Mutating a minibinder against a Marinifilum thioredoxin

The target is a thiol-disulfide isomerase/thioredoxin from Marinifilum.

Target sequence: MKRITLFLLSFMAISFGALSQTKYYKEFGKSRIVDQTEYDQIKDVLLHKNKSKPNINVNLIVVEETRRNDSLVIVYKRQMVMNGGVKINLSGTEKVYEMVGKKFPNFVFRDLEGNACSSDSLLNAPLVLNFWFNGCRPCKREMPVLNQIKKEYEGKVRFVSITFNSADQVKKVLQDYPFDFYHLVEGKELIDQIGITAYPKTIVIDRNGIVRQVMDCVESMVSENGEVVLGKGDEIRKEIEKIL

Starting minibinder: MSELSKYVPPELIDENGDVVVDPPTLDEIVRRIAEDHPQYRERYEKYKQLNEDTIAPLGQILLDFVKANR

Predicted structure:
Amino acid sequence: MKRITLFLLSFMAISFGALSQTKYYKEFGKSRIVDQTEYDQIKDVLLHKNKSKPNINVNLIVVEETRRNDSLVIVYKRQMVMNGGVKINLSGTEKVYEMVGKKFPNFVFRDLEGNACSSDSLLNAPLVLNFWFNGCRPCKREMPVLNQIKKEYEGKVRFVSITFNSADQVKKVLQDYPFDFYHLVEGKELIDQIGITAYPKTIVIDRNGIVRQVMDCVESMVSENGEVVLGKGDEIRKEIEKIL
Amino acid sequence: MSELSKYVPPELIDENGDVVVDPPTLDEIVRRIAEDHPQYRERYEKYKQLNEDTIAPLGQILLDFVKANR
């Protein structure tokens, strides 16, 4: 008991110095928060990848620090540095974020049954679009939260997914991952047009077809135990309430 | 006025002379370069047909162009 308490006090002394400066990390433009352990793992993966491509390095650069009580949330960007004069900011710079306040473009895609679905039938009422693909683990992780939100707003808001995958690929995913949205497939043309390069994306569109918000995944939160967990999608609910 | 300045606005060049872009801007710049310069066009069209991340290949086209016109 004294040895466990001393270890906890030693850990608490490190945590106390870290509680005045306990560090959590967030990529610029993303909702996901990670702890020091996962951040270090991200850095290790990049270091390993950089060794295999010596003229191209992806670095993490700190761009902001925000204090929250006894914690720091460190905002970073991923920047690809190509030796000889090119740097590419990978974080928070997707073209799709520029759509906020603009009219969503027209489209026609097929559903899982092969029926054509036109944006004309969708963009005349409150709409939530989710962009995903069959290999996207973060997309699959948030589907239960998205299903719950859809259930809460059923009859008030349309919930539609768009993927570049085929109908057969989507049907295969749905065998293991319930996703209760109306599914449109082979939508790569739209995805490229609006500039989505990372998934998932959730876009909230009002009854006039105006984009009100573009979000990445469901926001992470720090639990009472100090673990990073998936939130309940309250940012999505907040945006839906604005368009009702 | 350099050939580079036709495609890369001065505000995209940092204090070290490096071109700093995001992926949508990279794609637009490389597209315009490929439209005007046959030596890059085949590479651009090849990479645009991929269903995967093309950022590094497009970045390499821009880097090659920067080196050739700096």

All structures and binding outcomes here are computed predictions, not measurements.

1. We begin with D14W, which leaves predicted affinity about the same, so the starting sequence remains the working design. The binder's loop residue Asp14 forms a salt bridge with target Lys87, whereas tryptophan finds no steady partner. That bridge seems dispensable, perhaps because binder Asp18 also pairs with Lys87.

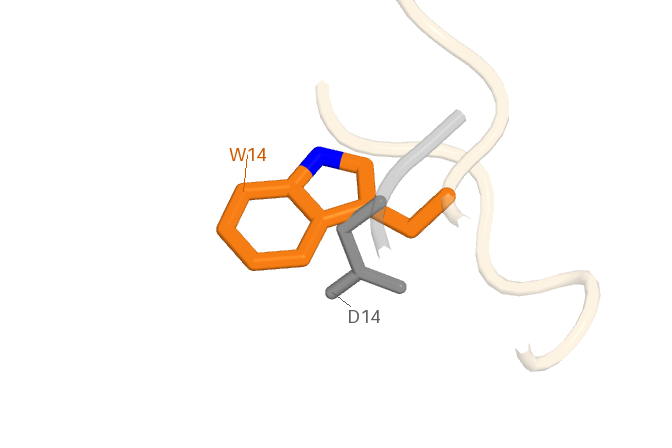
D14W, with the old side chain gray and the new one orange; target residues, blue in other close-ups, are too distant to be drawn. Throughout, dashed lines are the polar contacts of just the one model drawn; the text goes by what most predictions agree on, which may be fewer bonds.

2. With D27L/N51H, predicted affinity rises, and both mutations enter the working design. Helix position 27 makes no lasting target contact before or after. In the loop, His51 reaches target Phe133 and Tyr199, which asparagine did not, while binder Gln49 gains target Phe164 and Lys188, and binder Leu50 gains target Thr197. A ring settling among aromatic residues is a plausible explanation, though neither mutation is tested alone.

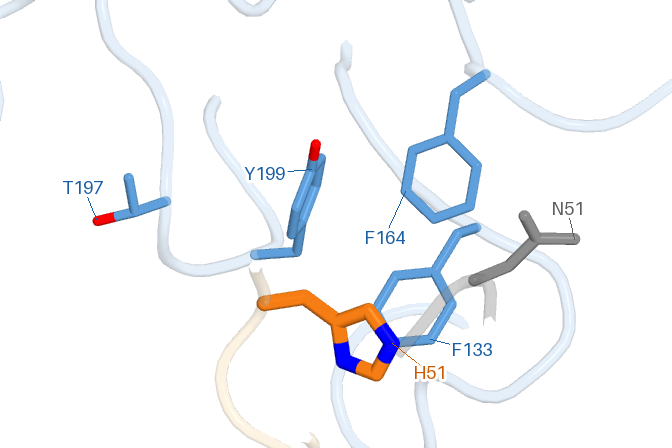
N51H beside target Phe133, Phe164, Thr197 and Tyr199.

3. Q49D/H51D is expected to hurt, and we drop it. Binder position 49 loses its contact with target Phe164 and its hydrogen bond to Lys188, and position 51 leaves target Phe133 and Tyr199. Short, charged aspartates probably prefer water to this aromatic surface.

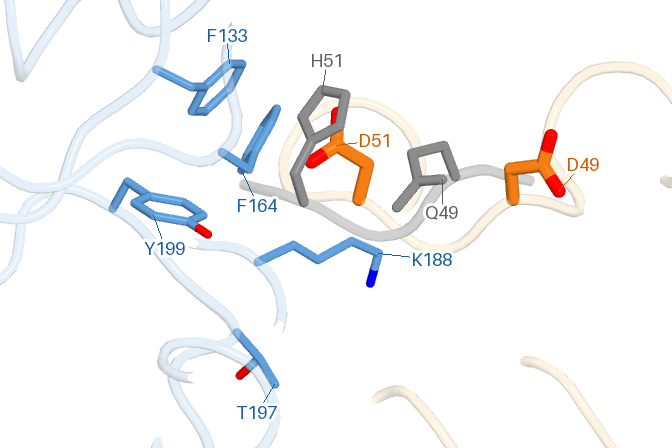
Q49D/H51D with target Phe133, Phe164, Lys188, Thr197 and Tyr199.

4. For D14E/L62R, the predicted effect is strongly negative, so the working design stands. Glu14 preserves the salt bridge to target Lys87. On the binder's last helix, Leu62 rested against target Val86; Arg62 instead meets target Lys30 and pairs with Asp216, with the binder docked differently. A charge at this hydrophobic contact may disfavor the original arrangement.

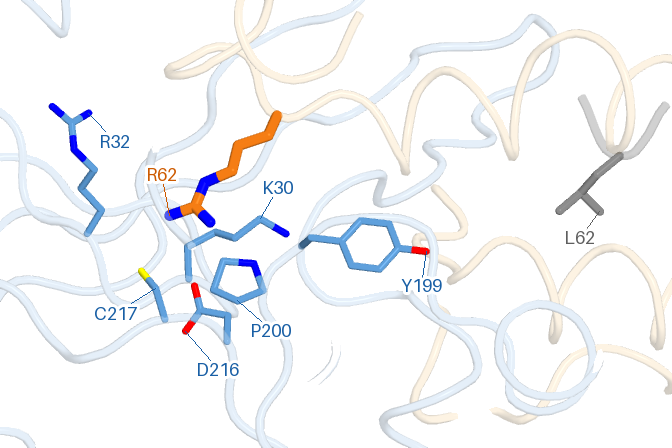
L62R with target Lys30, Arg32, Tyr199, Pro200, Asp216 and Cys217.

5. L26I/R70E makes little difference to predicted binding and is not kept. Isoleucine covers target Ile88 as leucine did. Glu70 gives up arginine's hydrogen bond to the backbone of target Gly84, suggesting that this bond from the binder's tail matters little.

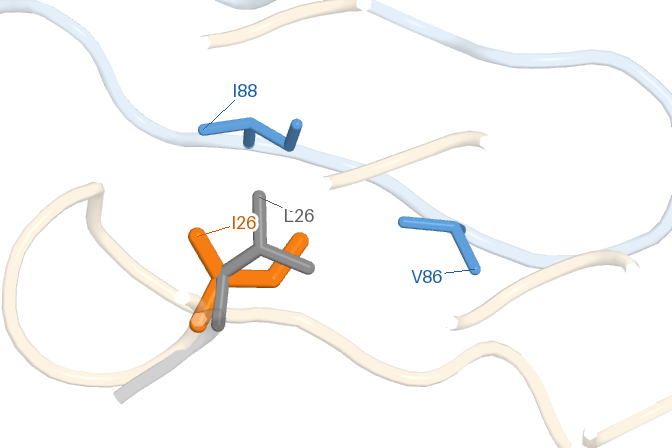
L26I next to target Val86 and Ile88.

6. Predicted affinity falls with D22S/L26F, which we set aside. Binder Asp22 lay against target Thr93, which serine only grazes. Phe26 still contacts target Ile88, but binder Pro23 no longer does, and binder Gln49 loses its partners too. The larger ring may shift the fit, although the serine could also be responsible.

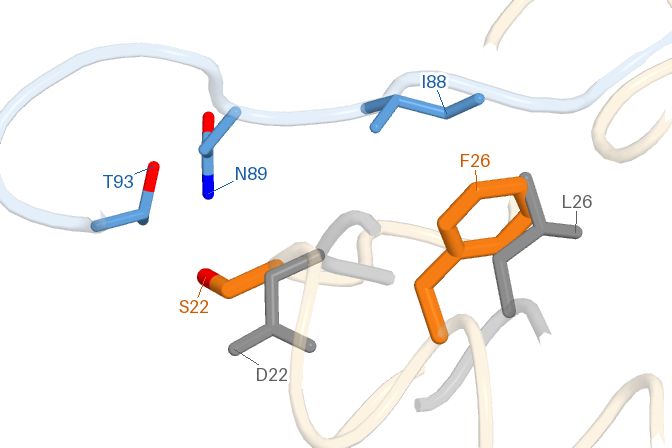
D22S/L26F with target Ile88, Asn89 and Thr93.

7. V21D/R70Q is predicted to impair binding severely and is discarded. Val21 sits in a binder strand whose backbone hydrogen-bonds to target Lys87 and Asn89. The variant cannot be placed reliably, so its contacts are unknown. Since Arg70 was replaced at no evident cost in round 5, suspicion falls on Asp21: aspartate suits strands much less than valine does.

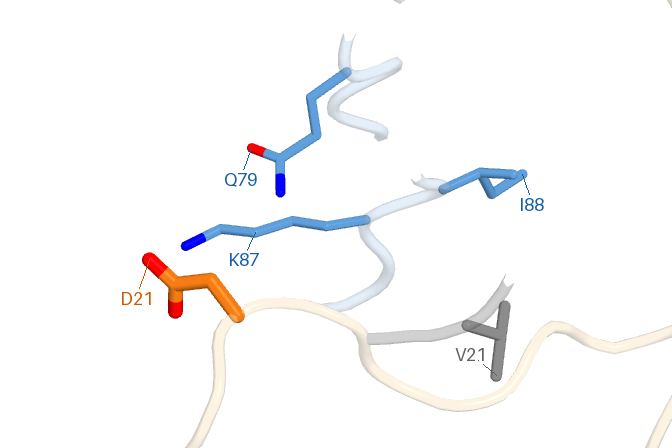
V21D, overlaid on the earlier design's pose, with target Gln79, Lys87 and Ile88.

8. The predicted effect of K67P is neutral, and the working design keeps its lysine. Binder Lys67 only brushes target Asn83 and Gly84, and proline makes no stable contact. Proline usually disrupts helices, but so near the chain's end there may be little to disturb.

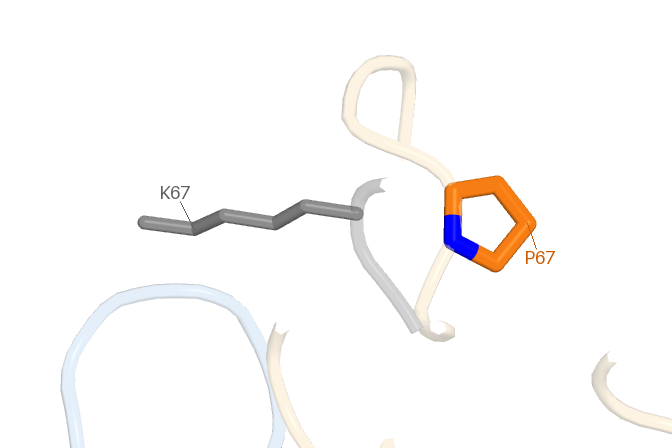
K67P, with no target residue near enough to be drawn.

9. L50F/I55V is expected to hurt binding and goes no further. Phe50 loses leucine's contact with target Thr197. On the last helix, the shorter Val55 retains target Met80 and Ile88 but no longer reaches Leu90. Binder Gln49 and His51 also shed contacts, so a disturbed loop, thinner hydrophobic packing or both could explain the loss.

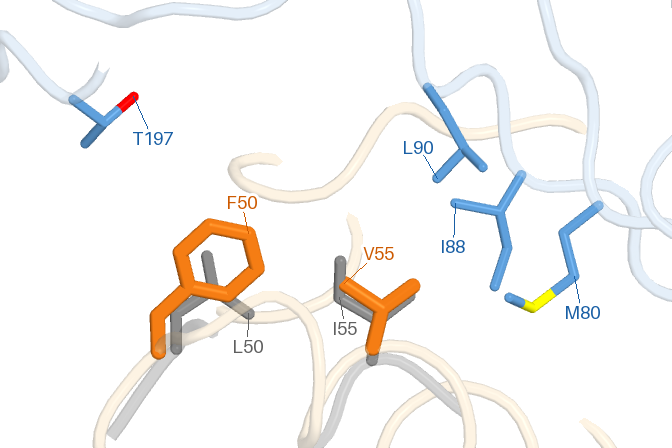
L50F/I55V with target Met80, Ile88, Leu90 and Thr197.

10. I55Y is predicted to improve binding and joins the working design. Tyrosine keeps target Met80 and Leu90 while giving up Ile88. The nearby binder loop rearranges: Leu50 gains target Ala198 and a backbone-to-backbone hydrogen bond with Tyr199, and Gln49 reaches target Phe133. Binder His51 and Glu52 release Tyr199, and the bond to target Lys188 goes. The larger side chain may help by seating this loop more favorably.

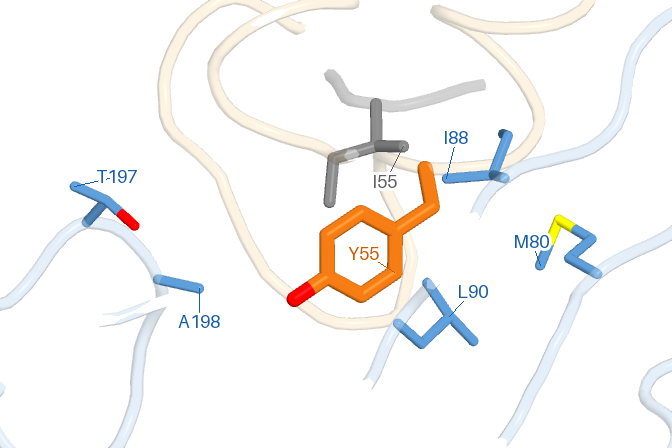
I55Y among target Met80, Ile88, Leu90, Thr197 and Ala198.

11. With D14N/E52R, predicted affinity falls sharply, and neither mutation stays. Asn14 loses the salt bridge to target Lys87, a loss tolerated in round 1. Binder Glu52 lay against target Pro138 and paired with Arg141; Arg52 instead sits near the target's Lys49, a like charge. The loop's backbone bond to target Tyr199 also disappears. The charge reversal is the likelier cause.

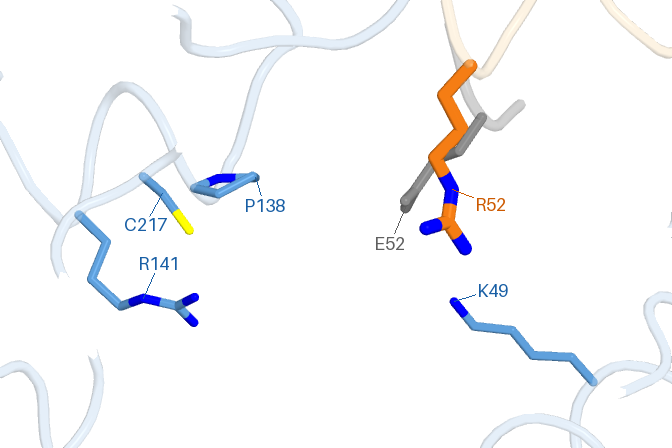
E52R with target Lys49, Pro138, Arg141 and Cys217.

12. Q60N leaves predicted binding essentially unchanged, so Gln60 remains. Both amides lean from the last helix onto target Met82, and the shorter one apparently reaches far enough.

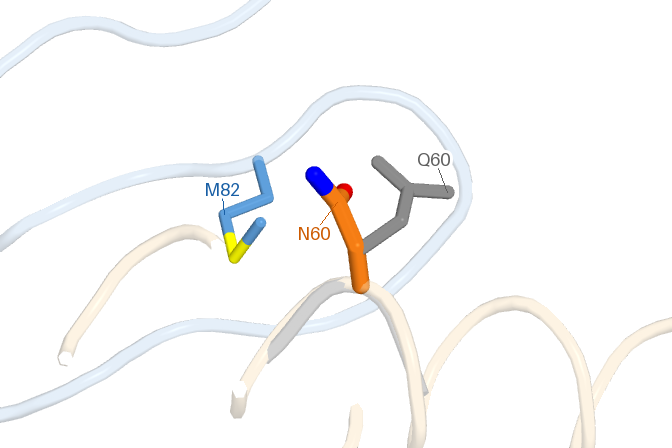
Q60N beside target Met82.

13. D53Y/G59I is expected to hurt badly and is rejected. Binder Asp53 trades a salt bridge with target Arg137 for a tyrosine that merely skims target Ala198. On the helix, Ile59 presses against target Met80, Met82, Val86 and Ile88, where glycine made only glancing contact. More contact need not mean a better fit: the added bulk may wedge the helix outward, though this round cannot separate that from the lost charge pair.

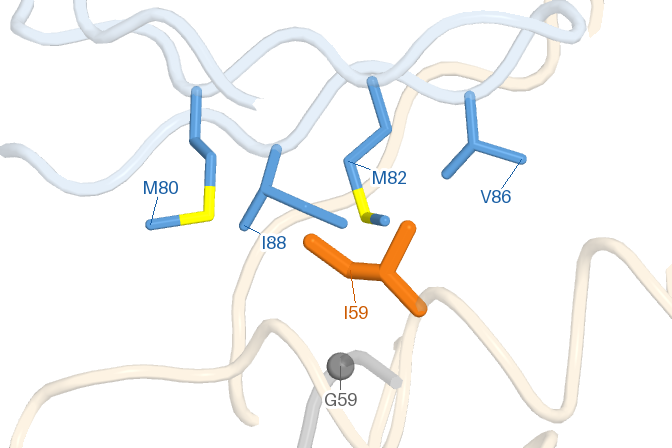
G59I facing target Met80, Met82, Val86 and Ile88.

14. For Q49Y, the predicted effect is positive, and we carry it forward. Binder Gln49 contacted target Phe133, while Tyr49 spans both Phe133 and Phe164. With no contact changes elsewhere, broader aromatic packing is the natural inference.

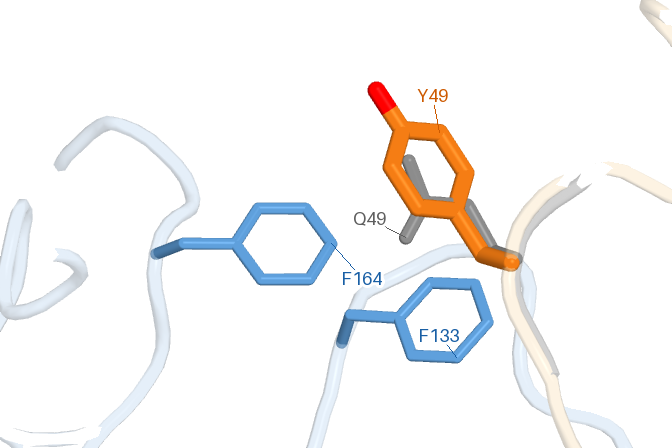
Q49Y with target Phe133 and Phe164.

15. Y49N/H51N is predicted to impair binding greatly, leaving the working design as it is. Asn49 keeps target Phe164 and bonds to Lys188, but loses Phe133. Asn51 touches target Phe133 and Tyr199, where histidine covered Phe133, Cys136 and Pro138. Binder Leu50 also loses its backbone bond to Tyr199. Small amides seem unable to hold this loop as the rings do.

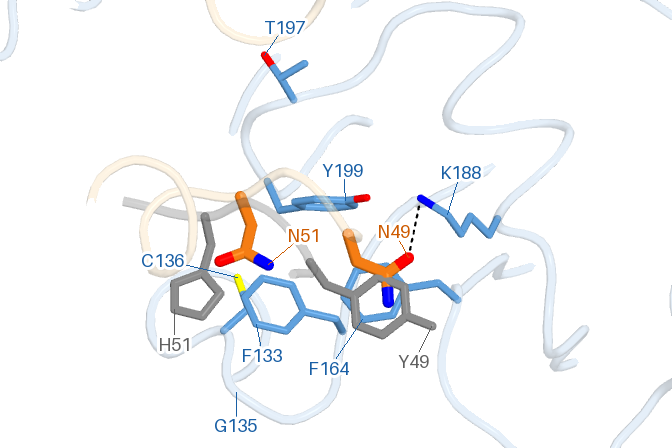
Y49N/H51N with target Phe133, Gly135, Cys136, Phe164, Lys188, Thr197 and Tyr199.

The best design overall comes from round 14. It carries D27L/Q49Y/N51H/I55Y, and its predicted binding is far better than that of the starting minibinder.

Final sequence: MSELSKYVPPELIDENGDVVVDPPTLLEIVRRIAEDHPQYRERYEKYKYLHEDTYAPLGQILLDFVKANR

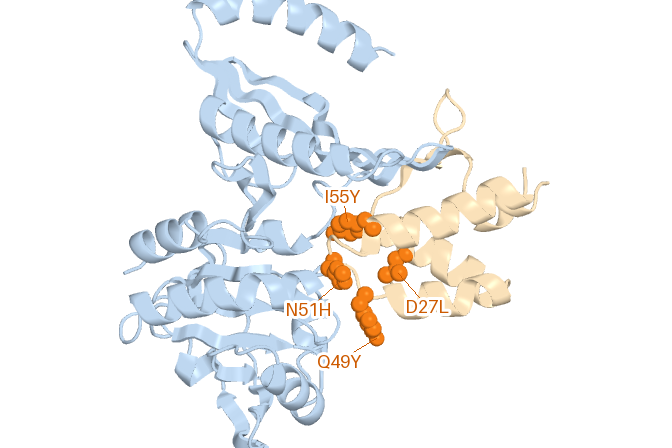
The final complex, with the target pale blue, the binder pale orange and the side chains that differ from the start as orange spheres.

So what does this target want? The predictions favor a binder that holds two patches. At one, the backbones of binder Val19 and Val21 pair with the target strand from Gly85 to Asn89, which appears to call for strand-friendly side chains. Hydrophobic binder residues Pro23, Leu26, Leu62 and Leu63 cover target Val86 and Ile88, and tyrosine is preferred over isoleucine at binder position 55, against target Met80 and Leu90.

At the other patch, the predictions favor rings at binder positions 49 and 51, around target Phe133, with Leu50 between them bonding to the backbone of target Tyr199. Acidic residues at binder positions 52 and 53 complement target Arg141 and Arg137.

The things to avoid are inferred from paired mutations: charge at binder position 21 or 62, small polar residues at 49 and 51, loss of the acids at 52 and 53, and possibly extra bulk at 26, 50 or 59. Positions 14, 60, 67 and 70 appear more forgiving.